Nanobody variants against a Pseudomonas DNA-binding protein

The target was a DNA-binding protein from Pseudomonas, or possibly one domain of it. The site spanned a helical surface and an adjoining loop, mixing aromatic and aliphatic side chains with charged ones.

Target sequence: MSKKITYEELMGLIAEAAVNHQQAETQRNSLRRELNALYKTYFTAYGHPYPNEPRKRIDPEDERFSGVLRFTDAAFQRWLAARYLTTSTKRKMRTLIQRLERSL

Starting nanobody (VHH) sequence: EVQLVESGGGVVQPGGSLRLSCAASGFTVSSSYMYWYRQAAGIERELIARISFLGDIGYVDSVKGRFTISRDNSENTMYLQMNSLRAEDTGLYYCAKQNSYQSDDDDYIWGQGTLVTVSS

Predicted starting complex, target first:
């Protein structure tokens, strides 16, 4: 279904793609802040498993982190979906810009 | 040491099928988020499928209904069953494991990749 597109139509699609990408990026950043706050909430409530190393990487192979990972999994999945949406909207925007460049 | 080794790539005609394997060592496949990515020539790697440590599965729209992610805990292996293959599915396919949950970037451990070529 490839069809001719006017310059004005292509510019409109690029503008829409840019807004969608900016909104996705804002949502991803907000969900990252929410997720990070949930890690802090969990550790405040239940204690950090390594109290002398509070910045230690949350390691999925370390069973001492299994509780925080289960507590935060819903928020992690929401952030991951937003991360993907940010990437996919960026790719769509770049494809439309490349199409504009080919038409000069 | 954590390692991932992909296999099962090859040359196939459009409409054909392949099953990719991701053999894991140094960790248990069911303990982490695991991913399949692909990279076509001239573009960035793209996520195509994921499975969580709770068994939740997600696909990107371009592969939904054609690709199936699964894992076999007794073989410590993740799979990607690819059906109804198209020329645009050609590329290097990588498996990946979530390394950290705190990074803003994808913090993964990657395999070496296995090549899938869909051509007549």
């Amino acid at each position: 279904m490839s069809k001719k597109i006017t310059y004005e139509e292509l510019m409109g699609l690029i503008a829409e793609a840019a807004v969608n990408h900016q909104q996705a990026e804002t949502q991803r950043n907000s969900l990252r802040r929410e997720l990070n706050a949930l890690y802090k909430t969990y550790f405040t409530a239940y204690g950090h498993p390594y109290p002398n190393e509070p910045r230690k990487r949350i390691d999925p192979e370390d069973e001492r982190f299994s509780g925080v990972l289960r507590f935060t999994d819903a928020a992690f999945q929401r952030w991951l979906a937003a991360r993907y949406l940010t990437t996919s909207t960026k790719r769509k925007m770049r494809t439309l810009i490349q199409r504009l460049e080919r038409s000069l | 040491e954590v390692q991932l080794v992909e296999s099962g790539g090859g040359v196939v005609q459009p409409g054909g099928s392949l099953r990719l394997s991701c053999a894991a060592s140094g960790f248990t496949v069911s303990s982490s988020y695991m991913y399949w990515y692909r990279q076509a020539a001239g573009i960035e790697r793209e996520l195509i499928a994921r499975i969580s440590f709770l068994g939740d599965i997600g696909y990107v729209d371009s592969v939904k209904g054609r690709f199936t992610i699964s894992r076999d805990n007794s073989e410590n292996t993740m799979y990607l069953q690819m059906n109804s293959l198209r020329a645009e599915d050609t590329g290097l396919y990588y498996c990946a494991k979530q390394n950290s949950y705190q990074s803003d970037d994808d913090d993964y451990i990657w395999g070496q990749g296995t090549l899938v070529t869909v051509s007549s």

All structures were predicted, and all outcomes were computed from them rather than measured. Residues were numbered sequentially along each chain, not by an antibody scheme. Every replacement was in the binder, and each variant was compared with the baseline, the best design up to that point.

1. Asn99 to Asp, in CDR3, made the modelled interaction weaker. The asparagine had hydrogen bonded to target Arg57 through both backbone and side chain, whereas the aspartate formed a salt bridge with it. Hydrogen bonds to target Gln77 and the Ile58 backbone also disappeared, so the charge pair may not have repaid the wider disturbance.

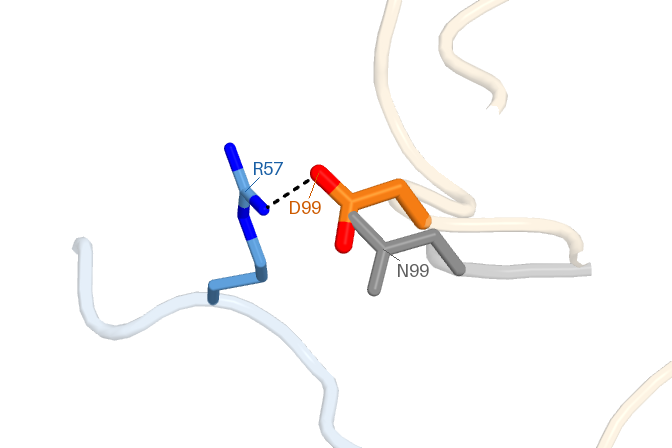
Asn99 to Asp beside target Arg57, with the old side chain in gray, the new one in orange and the target in blue. The close-ups each come from a single predicted structure, whose polar contacts are dashed; the text goes by what most predictions agree on, which may be fewer bonds.

2. Lys97 to Gln, in CDR3, underperformed in silico. The lysine had formed a salt bridge with Glu61 in the target loop, while the neutral glutamine found no lasting partner. Losing the positive charge near this acidic residue was the likely cost.

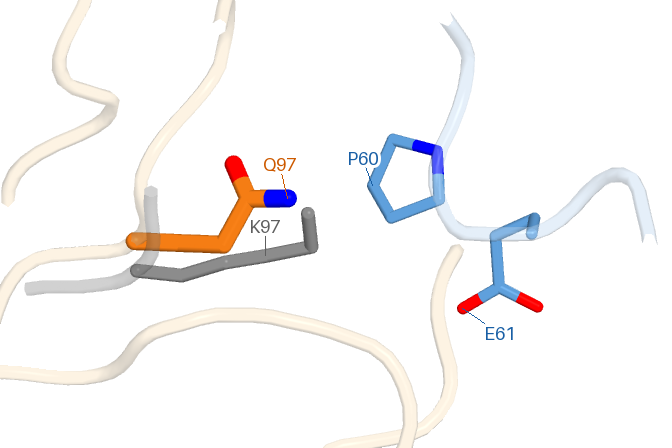
Lys97 to Gln, with target Pro60 and Glu61.

3. With Ser32 to Lys, in CDR1, the modelled interface deteriorated sharply. The serine had only grazed target Pro60 and Glu61. The variant could not be placed reliably on the target, so there were no new contacts to interpret, though a long, charged side chain may have been hard to accommodate here.

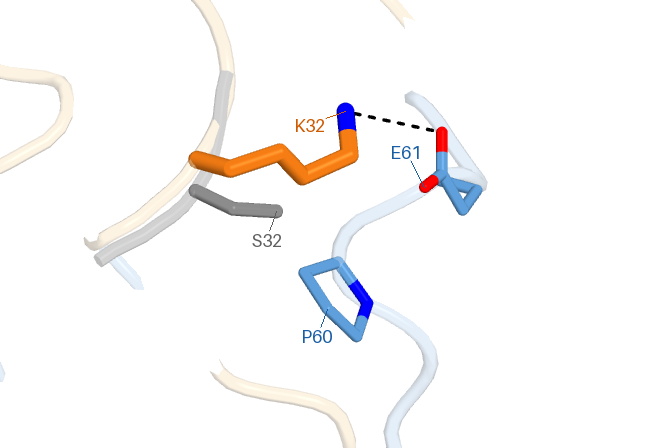
Ser32 to Lys, with target Pro60 and Glu61.

4. Tyr35 to His, in CDR1, weakened the modelled interaction. Both rings rested against target Leu80. Salt bridges appeared elsewhere, but hydrogen bonds to target Gln77 and the Ile58 backbone were lost, suggesting an unfavorable adjustment across the interface rather than a purely local effect.

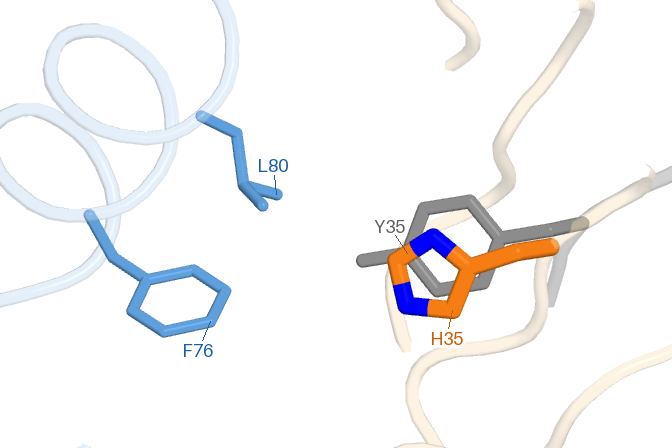
Tyr35 to His, with target Phe76 and Leu80.

5. Gln98 to Arg, in CDR3, underperformed by a wide margin in silico. The glutamine had lain against target Phe76, and no dependable arrangement of the complex emerged with arginine. A larger, positive side chain plausibly fitted poorly in a hydrophobic patch bordered by target Arg83.

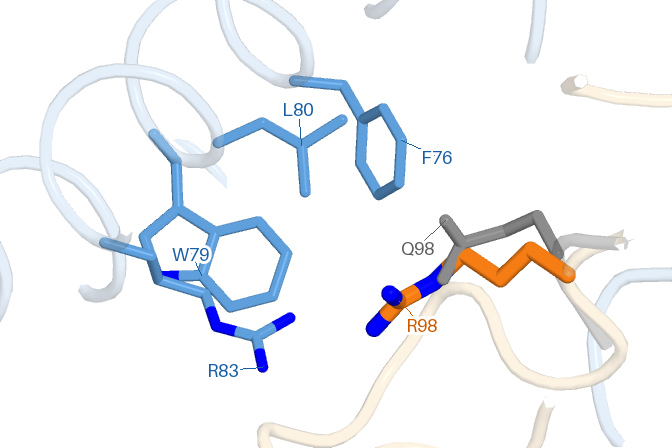
Gln98 to Arg, with target Phe76, Trp79, Leu80 and Arg83.

6. With Ser32 to Asn, the modelled interface improved. Where serine had scarcely reached the target loop, the slightly longer asparagine hydrogen bonded to its Glu61. Binder Thr28 also bonded to that glutamate, while binder Phe27 and Ser31 loosened their hold on it. The new arrangement of donors probably suited the carboxylate better, and this variant became the baseline.

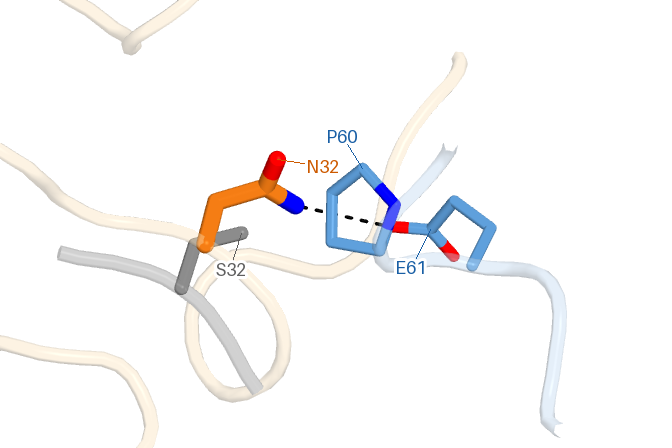
Ser32 to Asn, with target Pro60 and Glu61.

7. Ser103 to Ala, in CDR3, gave a weaker modelled interaction. A backbone hydrogen bond to target Arg32 gave way to packing against Arg32 and Leu35. Binder Tyr101 and Gln102 also lost hydrogen bonds, to target Arg32 and Ile58 respectively, so a polar side chain here may have helped hold CDR3 in shape.

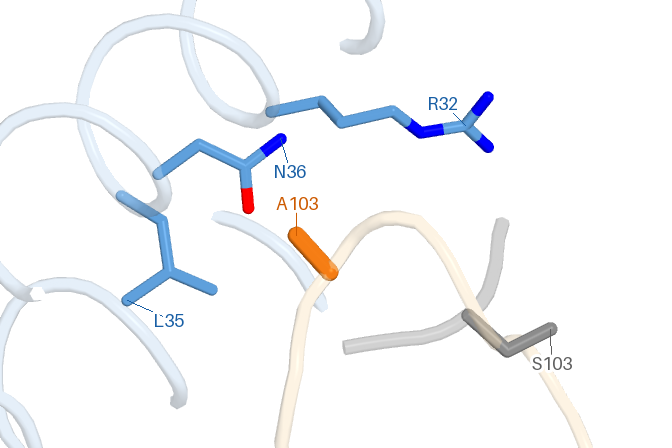
Ser103 to Ala, with the old binder laid onto the new pose beside target Arg32, Leu35 and Asn36.

8. Ser103 to Asp together with Asp104 to Ala left the modelled interface about level, and neither was kept. Binder position 103 retained its backbone hydrogen bond to target Arg32, while position 104 lost its salt bridge to that arginine. A new backbone bond from binder Gln102 to the same residue, or the relocated negative charge, may have compensated.

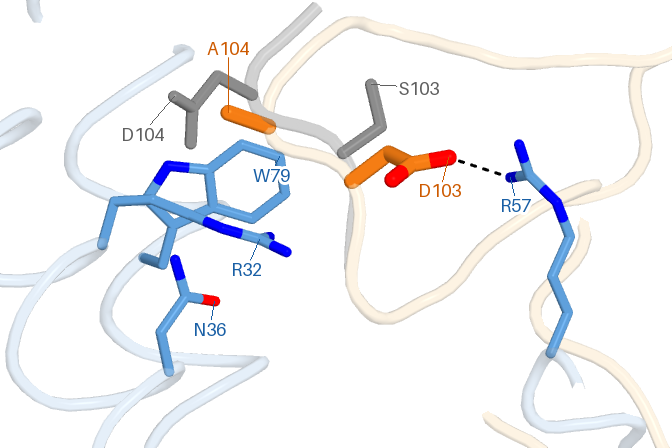
Ser103 to Asp and Asp104 to Ala, with target Arg32, Asn36, Arg57 and Trp79.

9. Tyr35 to Asn combined with Asn99 to Ser made the modelled interaction much weaker. Binder position 35 lost its packing against target Leu80, and binder Tyr33 lost its hydrogen bond to target Gln77. Position 99 only brushed target Arg57 in both this baseline and the variant. These contacts did not explain so large a drop, and neither replacement could be singled out.

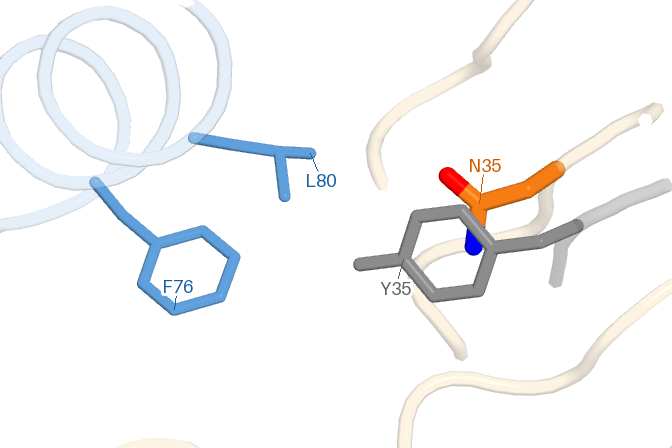
Tyr35 to Asn, with target Phe76 and Leu80.

10. Ser31 to Lys, in CDR1, outperformed the baseline in silico and was carried forward. The serine had been at the fringe of the target loop, whereas the lysine lay against its Glu61. Binder Asn32 and Phe53 gained packing against target Pro60 and Asp73, respectively. Greater reach and a complementary charge may both have helped, although the lysine formed no salt bridge.

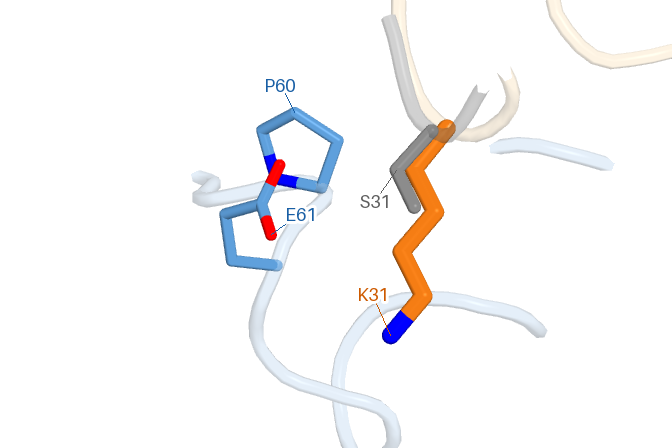
Ser31 to Lys, with target Pro60 and Glu61.

11. After Tyr33 to Val, in CDR1, the modelled interface deteriorated. The tyrosine had hydrogen bonded to target Asp73 and Gln77 and covered Phe76, Gln77 and Leu80. Valine reached only Phe76. A short, branched side chain probably filled this space poorly, even with new hydrogen bonds from binder Arg50 and Ser52.

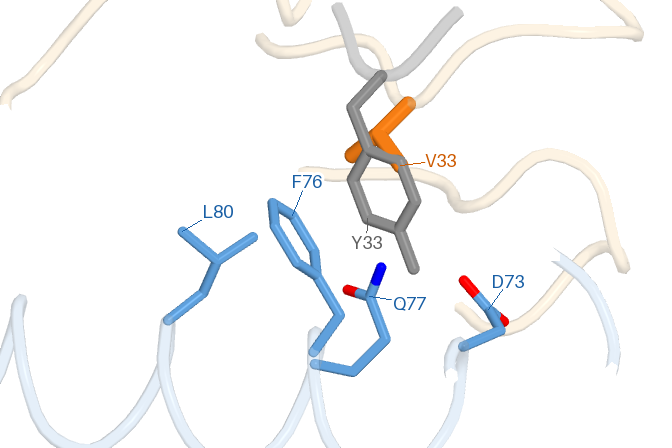
Tyr33 to Val, with target Asp73, Phe76, Gln77 and Leu80.

12. Phe27 to Asn with Asn32 to Phe, both in CDR1, underperformed in silico. Binder position 27 lost an already marginal contact with target Glu61. The new phenylalanine sat against target Pro60 and Glu61 but could not hydrogen bond through its side chain, and binder Thr28 lost its bonds to the glutamate too. Depriving that carboxylate of donors was a plausible cause, though the replacements were not tested separately.

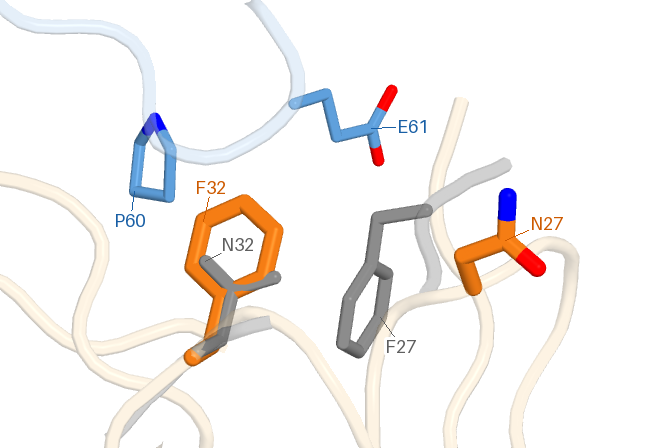
Phe27 to Asn and Asn32 to Phe, with target Pro60 and Glu61.

13. Arg50 to Asn in CDR2, paired with Asp107 to Leu in CDR3, made the modelled interaction stronger. The arginine had only skimmed target Gln77 and Leu80, while asparagine nestled against Leu80 and Tyr84 and hydrogen bonded to the latter through backbone and side chain. The aspartate had lacked a steady partner, whereas leucine met the hydrophobic ring of target Trp79. Either replacement or both could have produced the gain, and both entered the baseline.

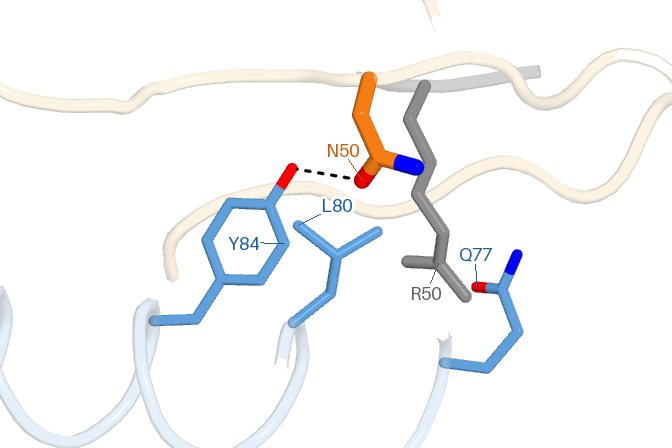
Arg50 to Asn, with target Gln77, Leu80 and Tyr84.

14. Gly58 to Val in CDR2, with Asn99 to Lys, performed about the same in silico, so the baseline stood. Binder position 58 lost its backbone hydrogen bond to target Tyr84, and position 99 remained marginal to target Arg57. Gains elsewhere, including a salt bridge from binder Lys31 to target Glu63, may have balanced the losses.

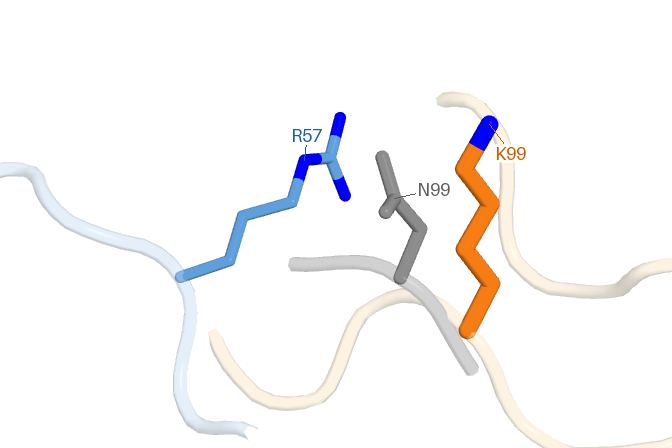
Asn99 to Lys, with target Arg57.

15. With Tyr101 to Glu, in CDR3, the modelled interface deteriorated greatly. The tyrosine had been lodged among target Tyr39, Ile58, Pro60, Leu69 and Phe76. Glutamate kept the backbone hydrogen bond to target Arg32 but packed only against Pro60, and binder Asn32, Gln98 and Leu107 also lost packing. Exchanging a ring for a charge in this largely hydrophobic pocket probably removed a central anchor.

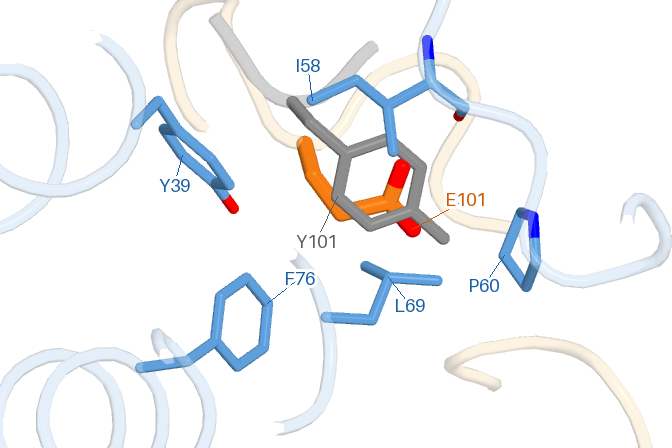
Tyr101 to Glu, with target Tyr39, Ile58, Pro60, Leu69 and Phe76.

16. Tyr33 to Met left the modelled interaction essentially unchanged and was not adopted. Methionine preserved the contact with target Phe76 but gave up the hydrogen bond to Asp73. Set beside the valine variant, this suggested that side-chain length and hydrophobic bulk mattered more here than the hydroxyl.

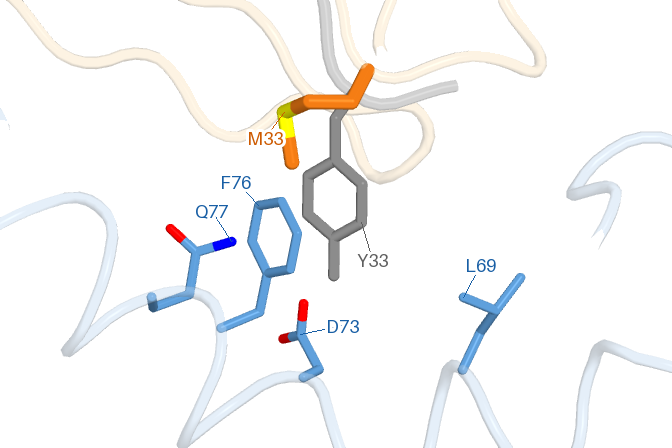
Tyr33 to Met, with target Leu69, Asp73, Phe76 and Gln77.

17. Thr28 to Pro in CDR1, with Gln102 to Leu in CDR3, weakened the modelled interaction. Proline, lacking both a hydroxyl and a backbone NH, merely touched target Glu61 where threonine had hydrogen bonded to it. Binder Asn32 lost its bond to that residue as well. Leucine retained the glutamine's packing against target Tyr39 and Ile58, so the visible losses lay in CDR1, although neither replacement was isolated.

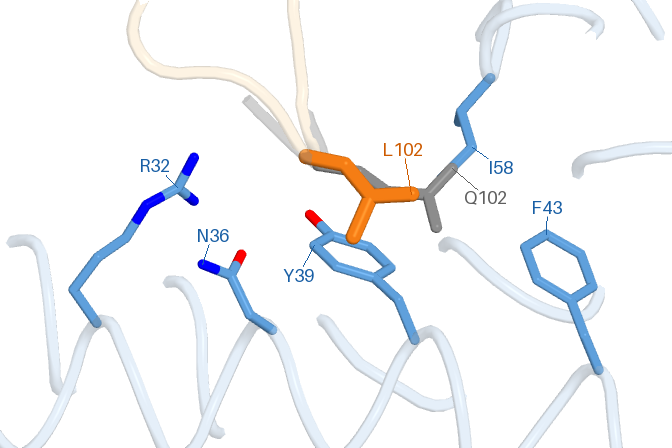
Gln102 to Leu, with target Arg32, Asn36, Tyr39, Phe43 and Ile58.

18. Gln102 to Tyr underperformed the baseline in silico. Both side chains lay against target Tyr39 and Ile58, so the larger ring added no new partner. Binder Asn32 slipped away from target Pro60, but the contacts offered no clear explanation.

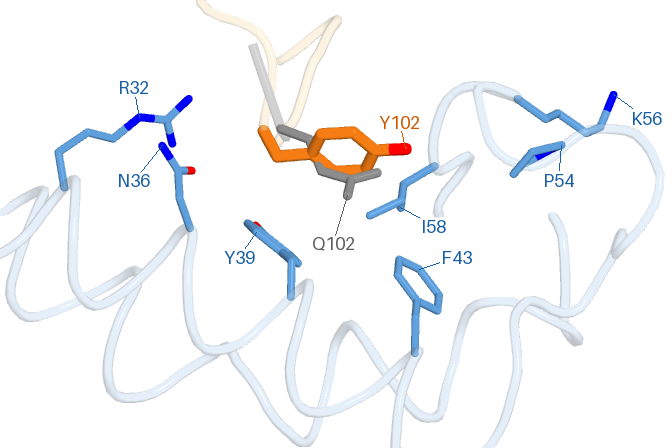
Gln102 to Tyr, with target residues including Asn36, Tyr39, Phe43 and Ile58.

19. With Tyr35 to Pro and Gly58 to Ser, the modelled interface held roughly steady, and the baseline was retained. Binder position 35 lost its contact with target Leu80, and position 58 its backbone hydrogen bond to target Tyr84. Binder Ser52 meanwhile engaged target Asp73 and Gln77, and binder Phe53 reached target Pro60, which may have made up the difference.

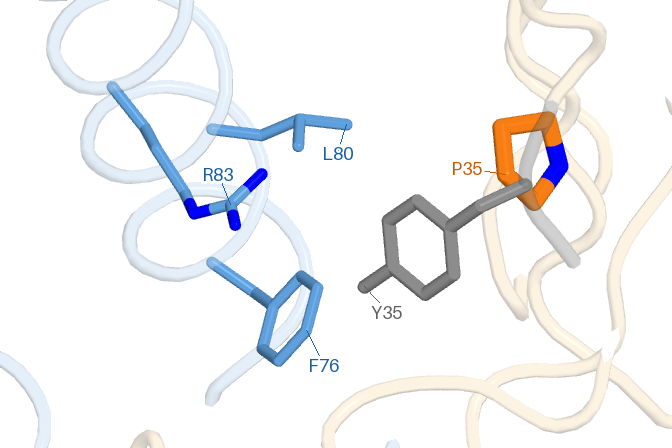
Tyr35 to Pro, with target Phe76, Leu80 and Arg83.

The best design overall was variant 13, which carried Ser31 to Lys, Ser32 to Asn, Arg50 to Asn and Asp107 to Leu. It far outperformed the starting nanobody in silico, and its interface was predicted with confidence.

Final sequence: EVQLVESGGGVVQPGGSLRLSCAASGFTVSKNYMYWYRQAAGIERELIANISFLGDIGYVDSVKGRFTISRDNSENTMYLQMNSLRAEDTGLYYCAKQNSYQSDDDLYIWGQGTLVTVSS

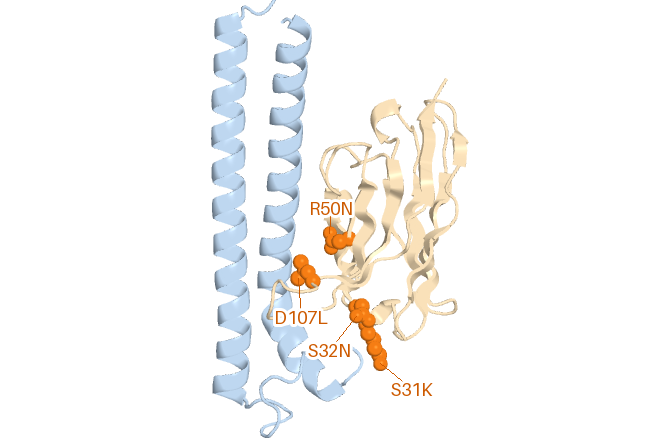
The whole final complex, with the target in pale blue, the binder in pale orange and the side chains that differ from the start as orange spheres.

For this target, the predictions favored an aromatic anchor at binder position 101, in the pocket between the target's loop and helices. Around it, they favored glutamine at binder positions 98 and 102, and a small polar residue at 103, where the backbone bonded to target Arg32. Near target Glu61, the preference was for hydrogen-bond donors and positive charge: binder Thr28, Asn32 and Lys31, along with Lys97, although its early salt bridge was absent from the final model.

Along the helical face, the predictions favored a long or aromatic side chain at binder position 33 against target Phe76, and the pairing of binder Asn50 and Leu107 against target Tyr84 and Trp79. The binder's framework Glu44 and Glu46 complemented the target's basic Lys90, Arg91 and Arg94, but were never varied.

The predictions most strongly disfavored binder Lys32, Arg98, Glu101 and the combination of Asn35 with Ser99. They also went against His35, Val33, Gln97, Asp99, Tyr102 and Ala103 in the binder, and against paired replacements that stripped hydrogen bonds from target Glu61.